# Side-chain changes in a minibinder against an Actinospica anti-sigma factor antagonist

## The target and its site

The target is an anti-sigma factor antagonist from Actinospica, or possibly one domain of it. The binder is a helical miniprotein of 72 residues.

Target sequence: MASMSVASAFDVRIDRSARQTVVRLIGELDLATCEHMRQAVADDALWDAPVVFDLSALKFCDSSGLRELLDLHRRAAARETPLRLAGVSAEVNRVFELTGALQYFDVYPDVAEALADPAQGSDSGSAGKSADSPES

Starting binder sequence: MNKEEMKEEIKIIYKEIKELVKDKEDLQVYAEIAEMFYDKMLKEDYTEEEAEKDLKQAQLMRDELEKIKANQ

Predicted structure:
């Protein structure tokens, strides 16, 4: 039996929690892998909580791949779910810049910064560090 | 060029973009982006500064598509 490839050209890993979801895109997102992407993120439950798409392992994204990412924007907007992108490489960012797509995404240097922003996954209005709380 | 003139020019460019890609599955994203720009221009808080940026972006996108077509 010939050795099967142990890794596809594209993979999606989803880590869900009660407060937020991290979706990792791995490899190359293009015309050949778009269907894999679409199937992997098809579950509408994805939008029940804020989501971060980690693109740090995404090595390539062309116009077909950008289409899939913009579909995420539309789905998130339709559900009013916060959506963040993290770890976009310079090469992938060029596609965003040429199309103006960056204006539709909240982009962070990495997942840690995307998760740390209090607008996603925590309420900043009553953080215990603020001296403005009247409950002292 | 004032905001309304820029919006009209942007719409013209979007129409051209949609026509350039209408039969090209791998380029449909450009038609979808054109629709998103159109929706943005309909918002009450759309500014002249935004129109200037969006016009430049639309021109850049059309130029990129023409290069792609010329290389095919």

The site on the target is mostly helical. One stretch runs from Ser63 through Leu66, Arg67 and Leu70 to Arg74, and another includes Leu98, Thr99, Gly100, Gln103 and Tyr104. The binder meets this surface with its helices 2 and 3.

All structures and effects described here are computed, and none has been checked by experiment. Each mutant is made from the running best, initially the starting binder, and compared with it. Its changes are carried forward only if it ranks higher.

## The central face of helix 2 and nearby helix 3

Tyr30Phe ranks lower than the starting binder. Binder Tyr30 lies against target Thr99, and the change removes only its hydroxyl group. The mutant cannot be placed on the target with confidence, so the hydroxyl may matter, although the starting contacts do not show why.

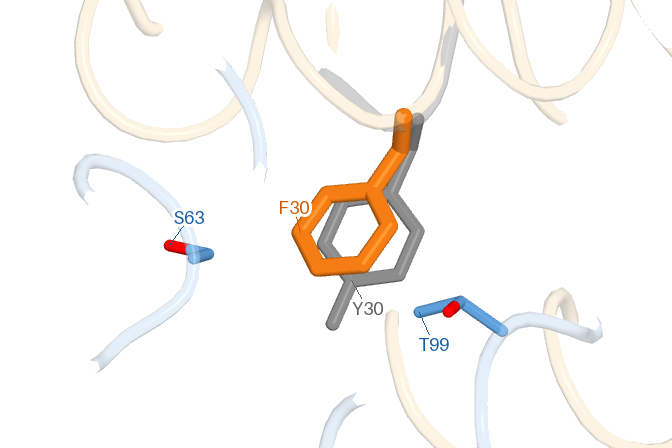
Tyr30Phe, laid onto the earlier design's pose, is shown with target Ser63 and Thr99, with the old side chain in gray, the new one in orange and target residues in blue. Here and below, any dashes link polar atoms that lie close in one sampled model; the description keeps to bonds found in a majority of the models.

Glu32Gln + Gln57Lys + Leu60Val is predicted to diminish binding sharply. Binder Glu32 forms salt bridges with target Arg67 and Arg74, which a neutral amide cannot do. On helix 3, Gln57 hydrogen-bonds to the backbone of target Glu97 and Leu98, while Leu60 only grazes those residues. No reliable pose emerges, and the loss cannot be assigned to any one change.

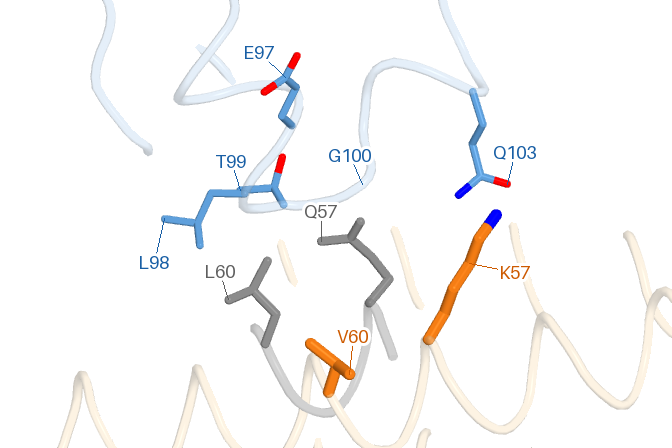
Gln57Lys and Leu60Val are shown with target Glu97, Leu98, Thr99, Gly100 and Gln103.

Met36Ser is computed to be unfavorable. The long, nonpolar Met36 of the binder rests on target Leu70 and Tyr104. A short, polar serine probably leaves this greasy patch uncovered, though the mutant's placement is too uncertain to confirm that.

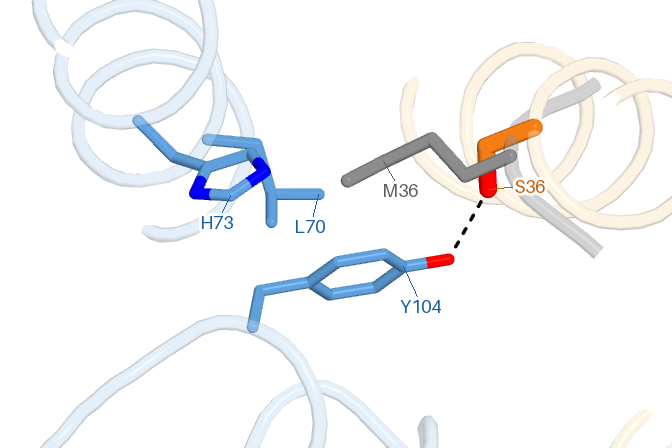
Met36Ser is shown with target Leu70, His73 and Tyr104.

Ile33Phe ranks about level with the starting binder. Binder Ile33 sits against target Leu70 and Thr99. The ring keeps these contacts and extends to target Leu66, Ala101 and Tyr104, and binder Phe37 also settles against that tyrosine. There appears to be room for a larger hydrophobic group, but the added contact brings no clear gain and Ile33 stays.

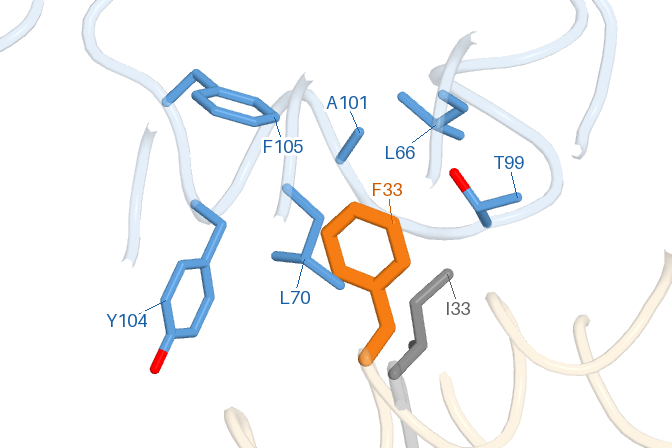
Ile33Phe is shown with target Leu66, Leu70, Thr99, Ala101, Tyr104 and Phe105.

Phe37His is predicted to boost binding greatly. Binder Phe37, in helix 2, only brushes target Thr99, Gln103 and Tyr104. Histidine lies against target Gly100 and Tyr104, and hydrogen-bonds to both Tyr104 and the backbone of Thr99. The likely advantage is that its smaller ring carries nitrogens able to pair with polar groups that a phenyl ring leaves unanswered. This mutant becomes the running best.

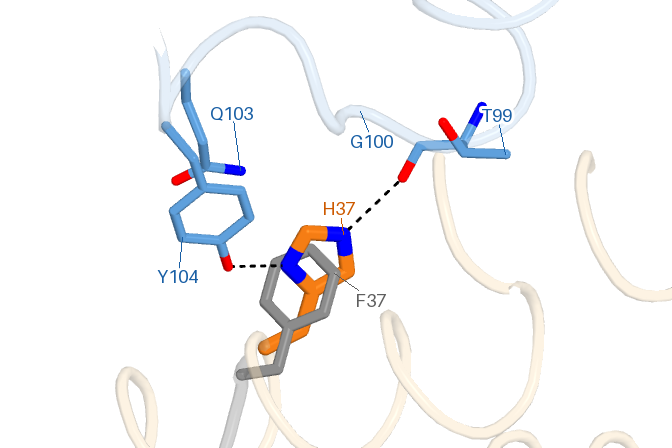
Phe37His is shown with target Thr99, Gly100, Gln103 and Tyr104.

## Along helix 2, from the Ser63 contact to the Tyr104 contact

Asp26Leu ranks far lower than the running best. Binder Asp26 makes a backbone hydrogen bond to target Ser63, whereas leucine only skims Ser63 and Thr99. The binder shifts, gaining some contacts, including a hydrogen bond from its Tyr30 to the backbone of target Leu98. However, binder Glu32 loses its salt bridge to target Arg74, and binder His37 and Gln57 lose their bonds to the backbone of target Thr99 and Leu98, respectively. A polar residue at the start of helix 2 may help hold the whole binder in register.

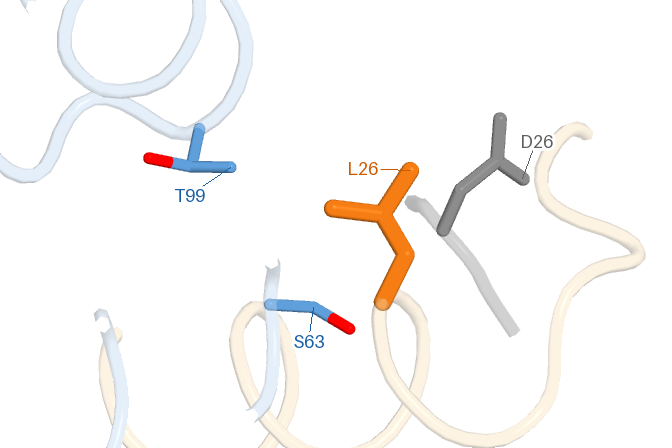
Asp26Leu is shown with target Ser63 and Thr99, with the old binder laid onto the new pose.

Ile33Lys is computed to be strongly unfavorable. In the running best, binder Ile33 nestles among target Leu66, Leu70 and Thr99. The lysine mutant has no dependable pose. Since phenylalanine is tolerated here, the problem is probably the cost of burying a charge among nonpolar groups.

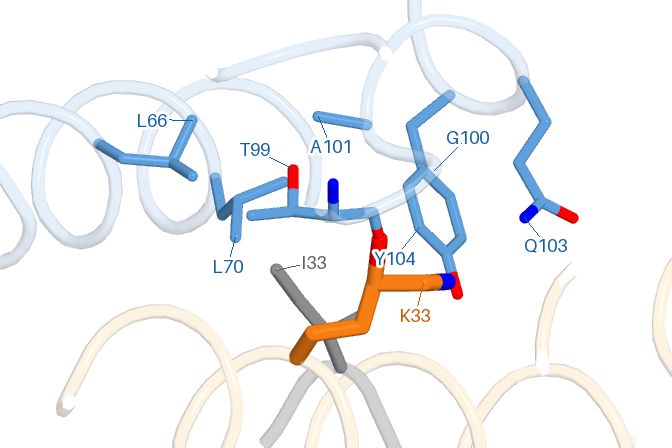
Ile33Lys is shown with target Leu66, Leu70, Thr99, Ala101 and Tyr104.

Asp26His + Glu32Gln + His37Val is predicted to diminish binding. Binder His26 touches target Leu31 and makes backbone hydrogen bonds to Ser63 and Ser64. Binder Gln32 trades the arginine salt bridges for a hydrogen bond to target Asp71, and Val37 hardly reaches target Tyr104. The losses at positions 32 and 37 plausibly outweigh the new contacts, but their shares cannot be separated.

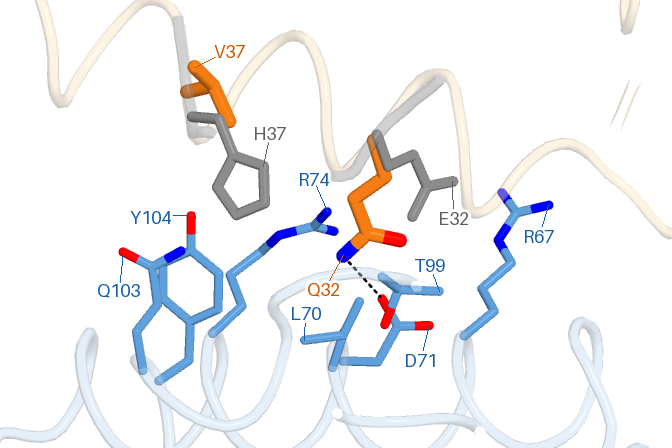
His37Val and Glu32Gln are shown with target Arg67, Asp71, Arg74, Thr99 and Tyr104.

Leu27Met + Ile33Leu + Met36Phe ranks much lower. Binder position 27 stays at the fringe of target Ser63. Leu33 keeps target Leu70 and Thr99 but loses Leu66, and Phe36 keeps target Tyr104 while exchanging Leu70 for Arg74. All the new side chains are hydrophobic, so the result suggests that shape also matters, without singling out a change.

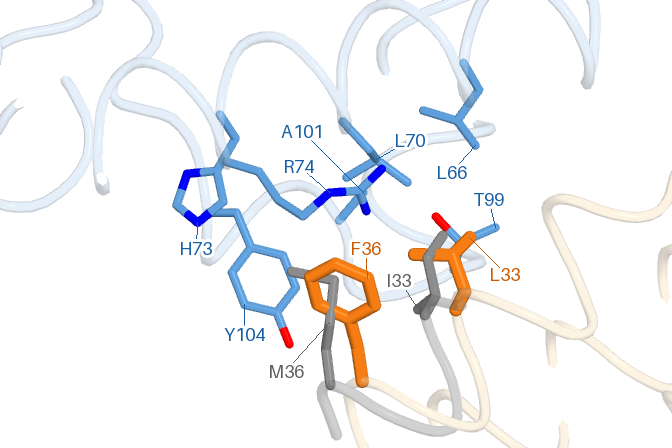
Met36Phe and Ile33Leu are shown with target Leu66, Leu70, Arg74, Thr99 and Tyr104.

Asp26Glu leaves predicted binding essentially unchanged. The longer side chain retains the negative charge, and the backbone hydrogen bond to target Ser63 persists. Either acid appears to suit this position, and the running best keeps Asp26.

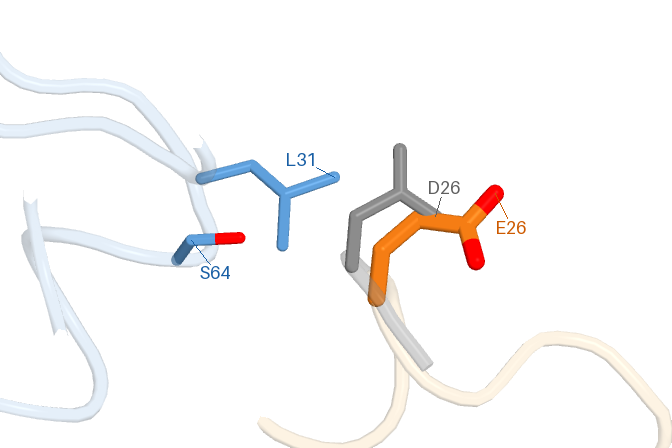
Asp26Glu is shown with target Leu31 and Ser64.

Asp26Met + Tyr30Phe + Ile33Phe is computed to be highly unfavorable. The contacts of these binder positions with target Ser63, Leu66, Leu70 and Thr99 give way to an uncertain placement. In the starting binder, Tyr30Phe alone is detrimental and Ile33Phe is neutral, while Met26 resembles Leu26 in being nonpolar. Positions 26 and 30 are therefore the likelier causes.

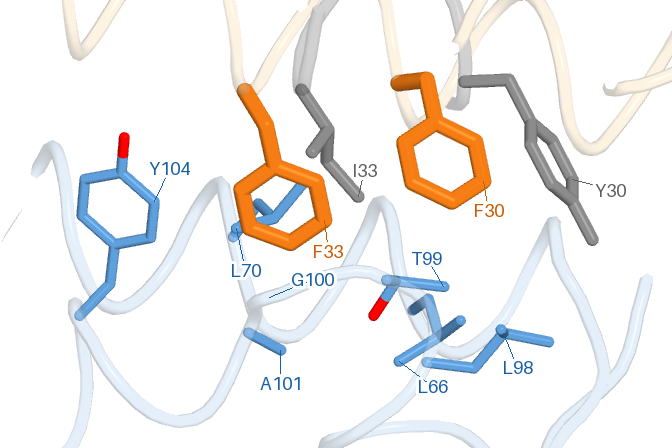
Ile33Phe and Tyr30Phe are shown with target Leu66, Leu70, Leu98, Thr99 and Tyr104.

His37Trp is predicted to diminish binding substantially. Tryptophan makes only glancing contact with target Thr99, Gln103 and Tyr104, and the histidine's hydrogen bonds disappear. Binder Gln57 also moves, losing target Thr99 and the Leu98 backbone while bonding to the Gly100 backbone. Taken with phenylalanine and valine, this suggests that position 37 needs a compact ring with correctly placed polar atoms.

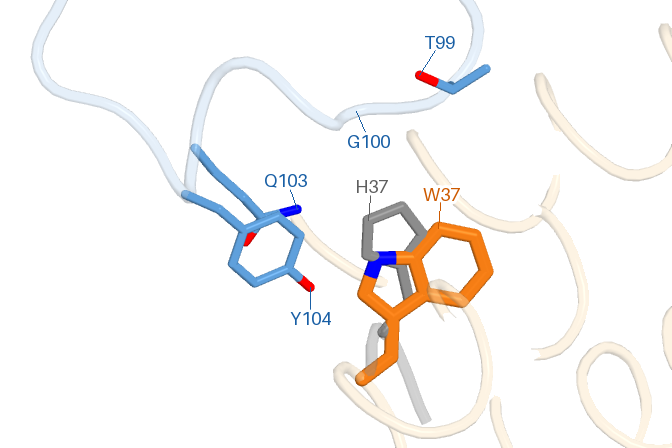
His37Trp is shown with target Thr99, Gly100, Gln103 and Tyr104.

## The rim of the interface

Lys40Thr is computed to be roughly neutral. Binder Lys40, late in helix 2, lies along target Gln103 and hydrogen-bonds to it. The shorter threonine has only slight contact with target Gln103 and Tyr104, so that bond appears dispensable. Lys40 is retained.

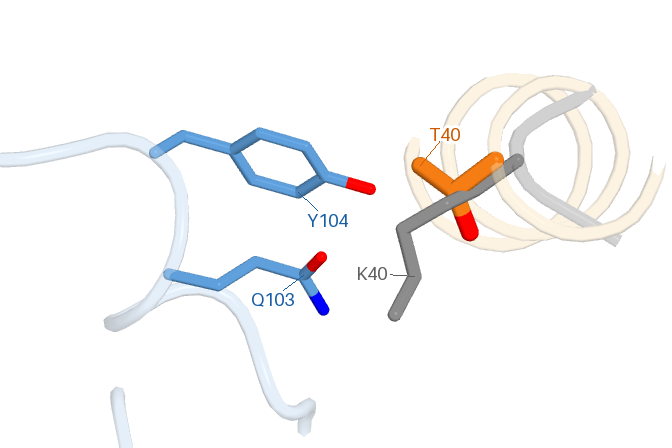
Lys40Thr is shown with target Gln103 and Tyr104.

Glu25Asp + Leu27Phe + Glu64Arg ranks far lower. In the running best, binder Glu25 and Leu27 only graze target Arg67 and Ser63, respectively, and their replacements make no lasting contact. On helix 3, Glu64 rests on target Leu98, which arginine scarcely reaches. Charge reversal near target Arg94 may contribute, but these modest contact losses do not explain so large a drop.

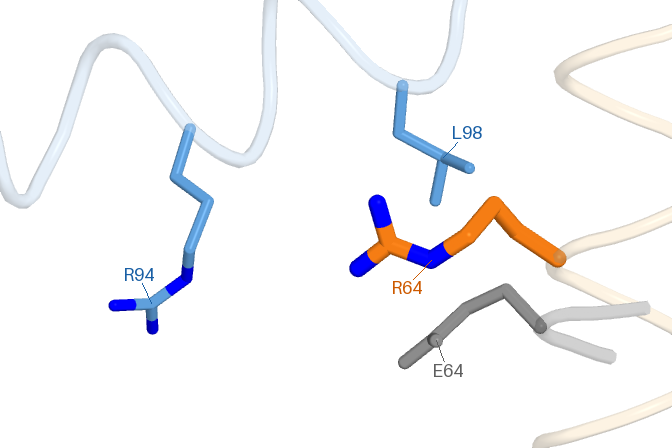
Glu64Arg is shown with target Arg94 and Leu98.

Leu27Val makes no appreciable difference to the ranking. Both side chains remain at the margin of target Ser63, consistent with a minor role in the interface. The change is not carried forward.

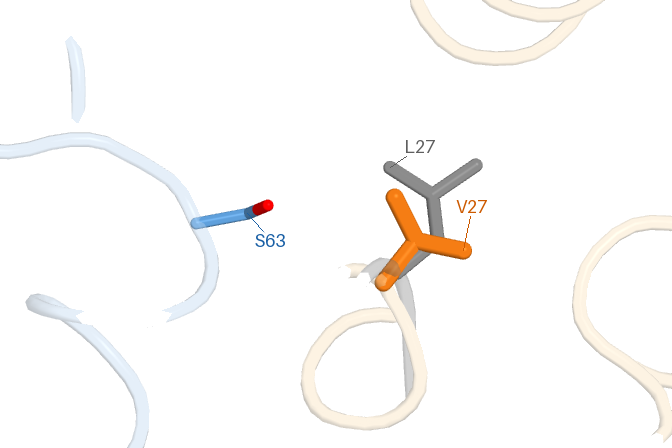
Leu27Val is shown with target Ser63.

Lys40Asp is computed to be unfavorable. Aspartate hydrogen-bonds to target Tyr104 in place of Gln103. Meanwhile, binder His37 loses its bond to the target Thr99 backbone, and binder Gln57 comes away from Thr99. Because threonine is tolerated at position 40, the likely cause is the acid disturbing its neighbors, more than the absence of lysine.

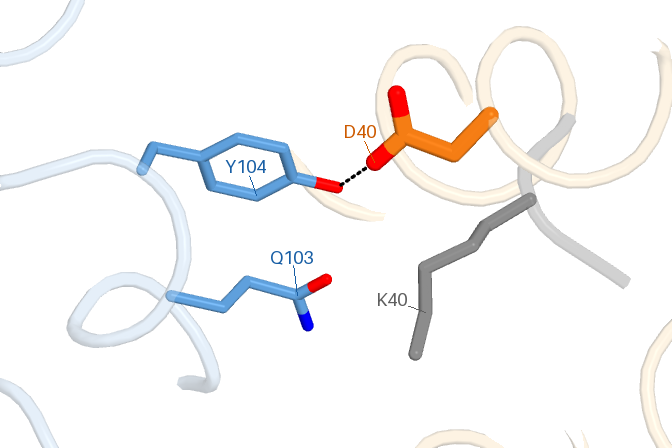
Lys40Asp is shown with target Gln103 and Tyr104.

## Helix 3 and positions outside the contact surface

Gln57Glu is predicted to diminish binding. Binder Gln57 hydrogen-bonds to the backbone of target Glu97 and Leu98 and lies against Thr99 and Gly100. Glutamate holds none of these contacts. It is similar in size but cannot donate hydrogen bonds, and its charge may be repelled by backbone carbonyls and by target Glu97.

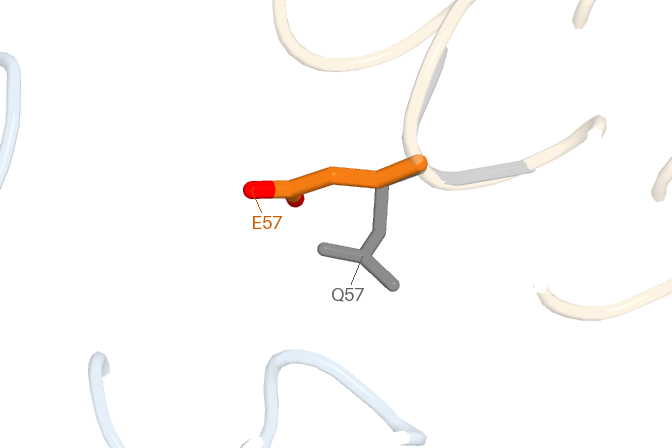
Gln57Glu is shown with the old binder laid onto the new pose and no target residue near enough to draw.

Lys11Glu + Lys53Gln + Gln57Thr ranks higher and becomes the running best. Binder positions 11, in helix 1, and 53, in helix 3, have no sustained target contact before or after. Thr57 gives up the glutamine's hydrogen bonds and simply rests on target Thr99. Those bonds thus seem nonessential, which points to charge as the problem with Glu57. The gain could come from threonine's fit or from the binder's more negative overall charge, and no mutant separates these possibilities.

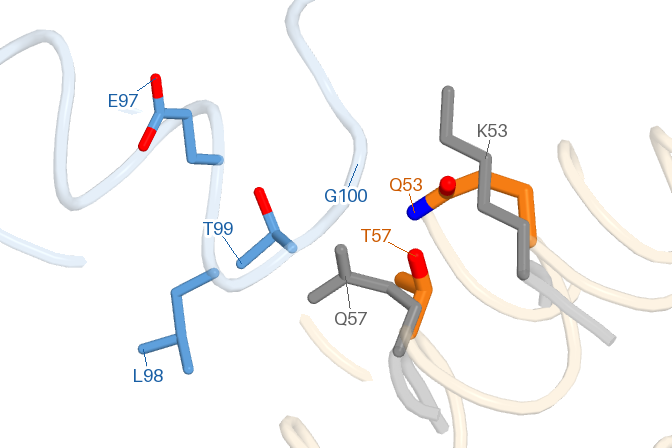
Gln57Thr and Lys53Gln are shown with target Glu97, Leu98, Thr99 and Gly100.

Met41Ser is predicted to boost binding and is carried forward. Neither side chain, near the end of helix 2, stays in contact with the target. Elsewhere, binder Asp26 gains contact with target Leu31, and binder Met36 loses a backbone hydrogen bond to target Tyr104. A subtle repositioning is possible, but the contacts do not account for the gain.

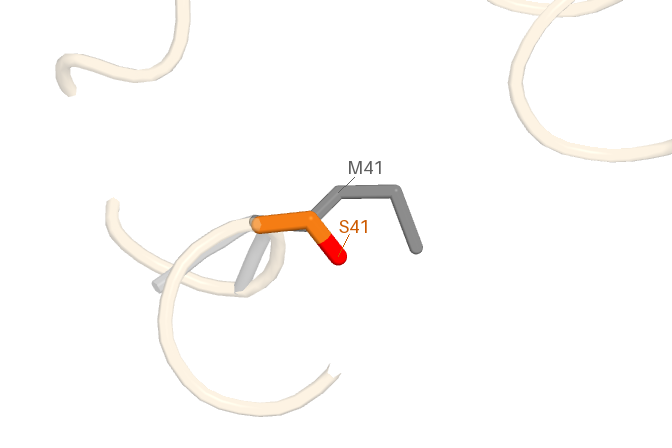
Met41Ser is shown with no target residue near enough to draw.

## The final design and what the target favors

The best design overall carries Lys11Glu + Phe37His + Met41Ser + Lys53Gln + Gln57Thr. It ranks far higher than the starting binder, and its interface is predicted with confidence.

Final binder sequence: MNKEEMKEEIEIIYKEIKELVKDKEDLQVYAEIAEMHYDKSLKEDYTEEEAEQDLKTAQLMRDELEKIKANQ

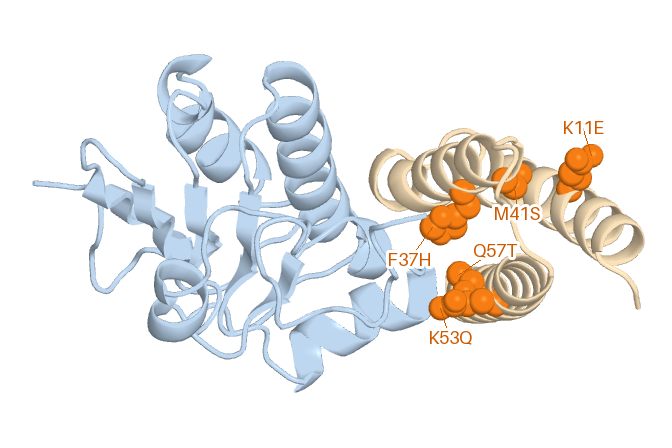
The final complex is shown with the target in pale blue, the binder in pale orange and the side chains that differ from the start as orange spheres.

The predictions favor a hydrophobic center on binder helix 2. Val29 lies against target Ser63, Leu66 and Arg67, although it is never varied. Position 33 needs a nonpolar side chain, such as isoleucine or phenylalanine, against target Leu70 and Thr99, and position 36 is best served by methionine across target Leu70 and Tyr104. The clearest preference is for histidine at position 37, bonded to target Tyr104 and the Thr99 backbone.

Around this center, the predictions favor an acid at binder position 26 beside target Ser63 and tyrosine at 30 against target Thr99. Glu32, paired with target Arg67, and Glu64, on target Leu98, also appear worth keeping, though each is changed only in combination. Position 57 accommodates a neutral polar residue, threonine or glutamine, beside target Thr99. Position 27 accepts leucine or valine, and position 40 lysine or threonine. Serine is preferred to methionine at 41, for reasons that remain unclear.

The predictions argue against lysine at binder position 33, a short polar residue at 36, bulky aromatics at 37, a greasy side chain at 26, loss of the hydroxyl at 30, and acids at 40 or 57.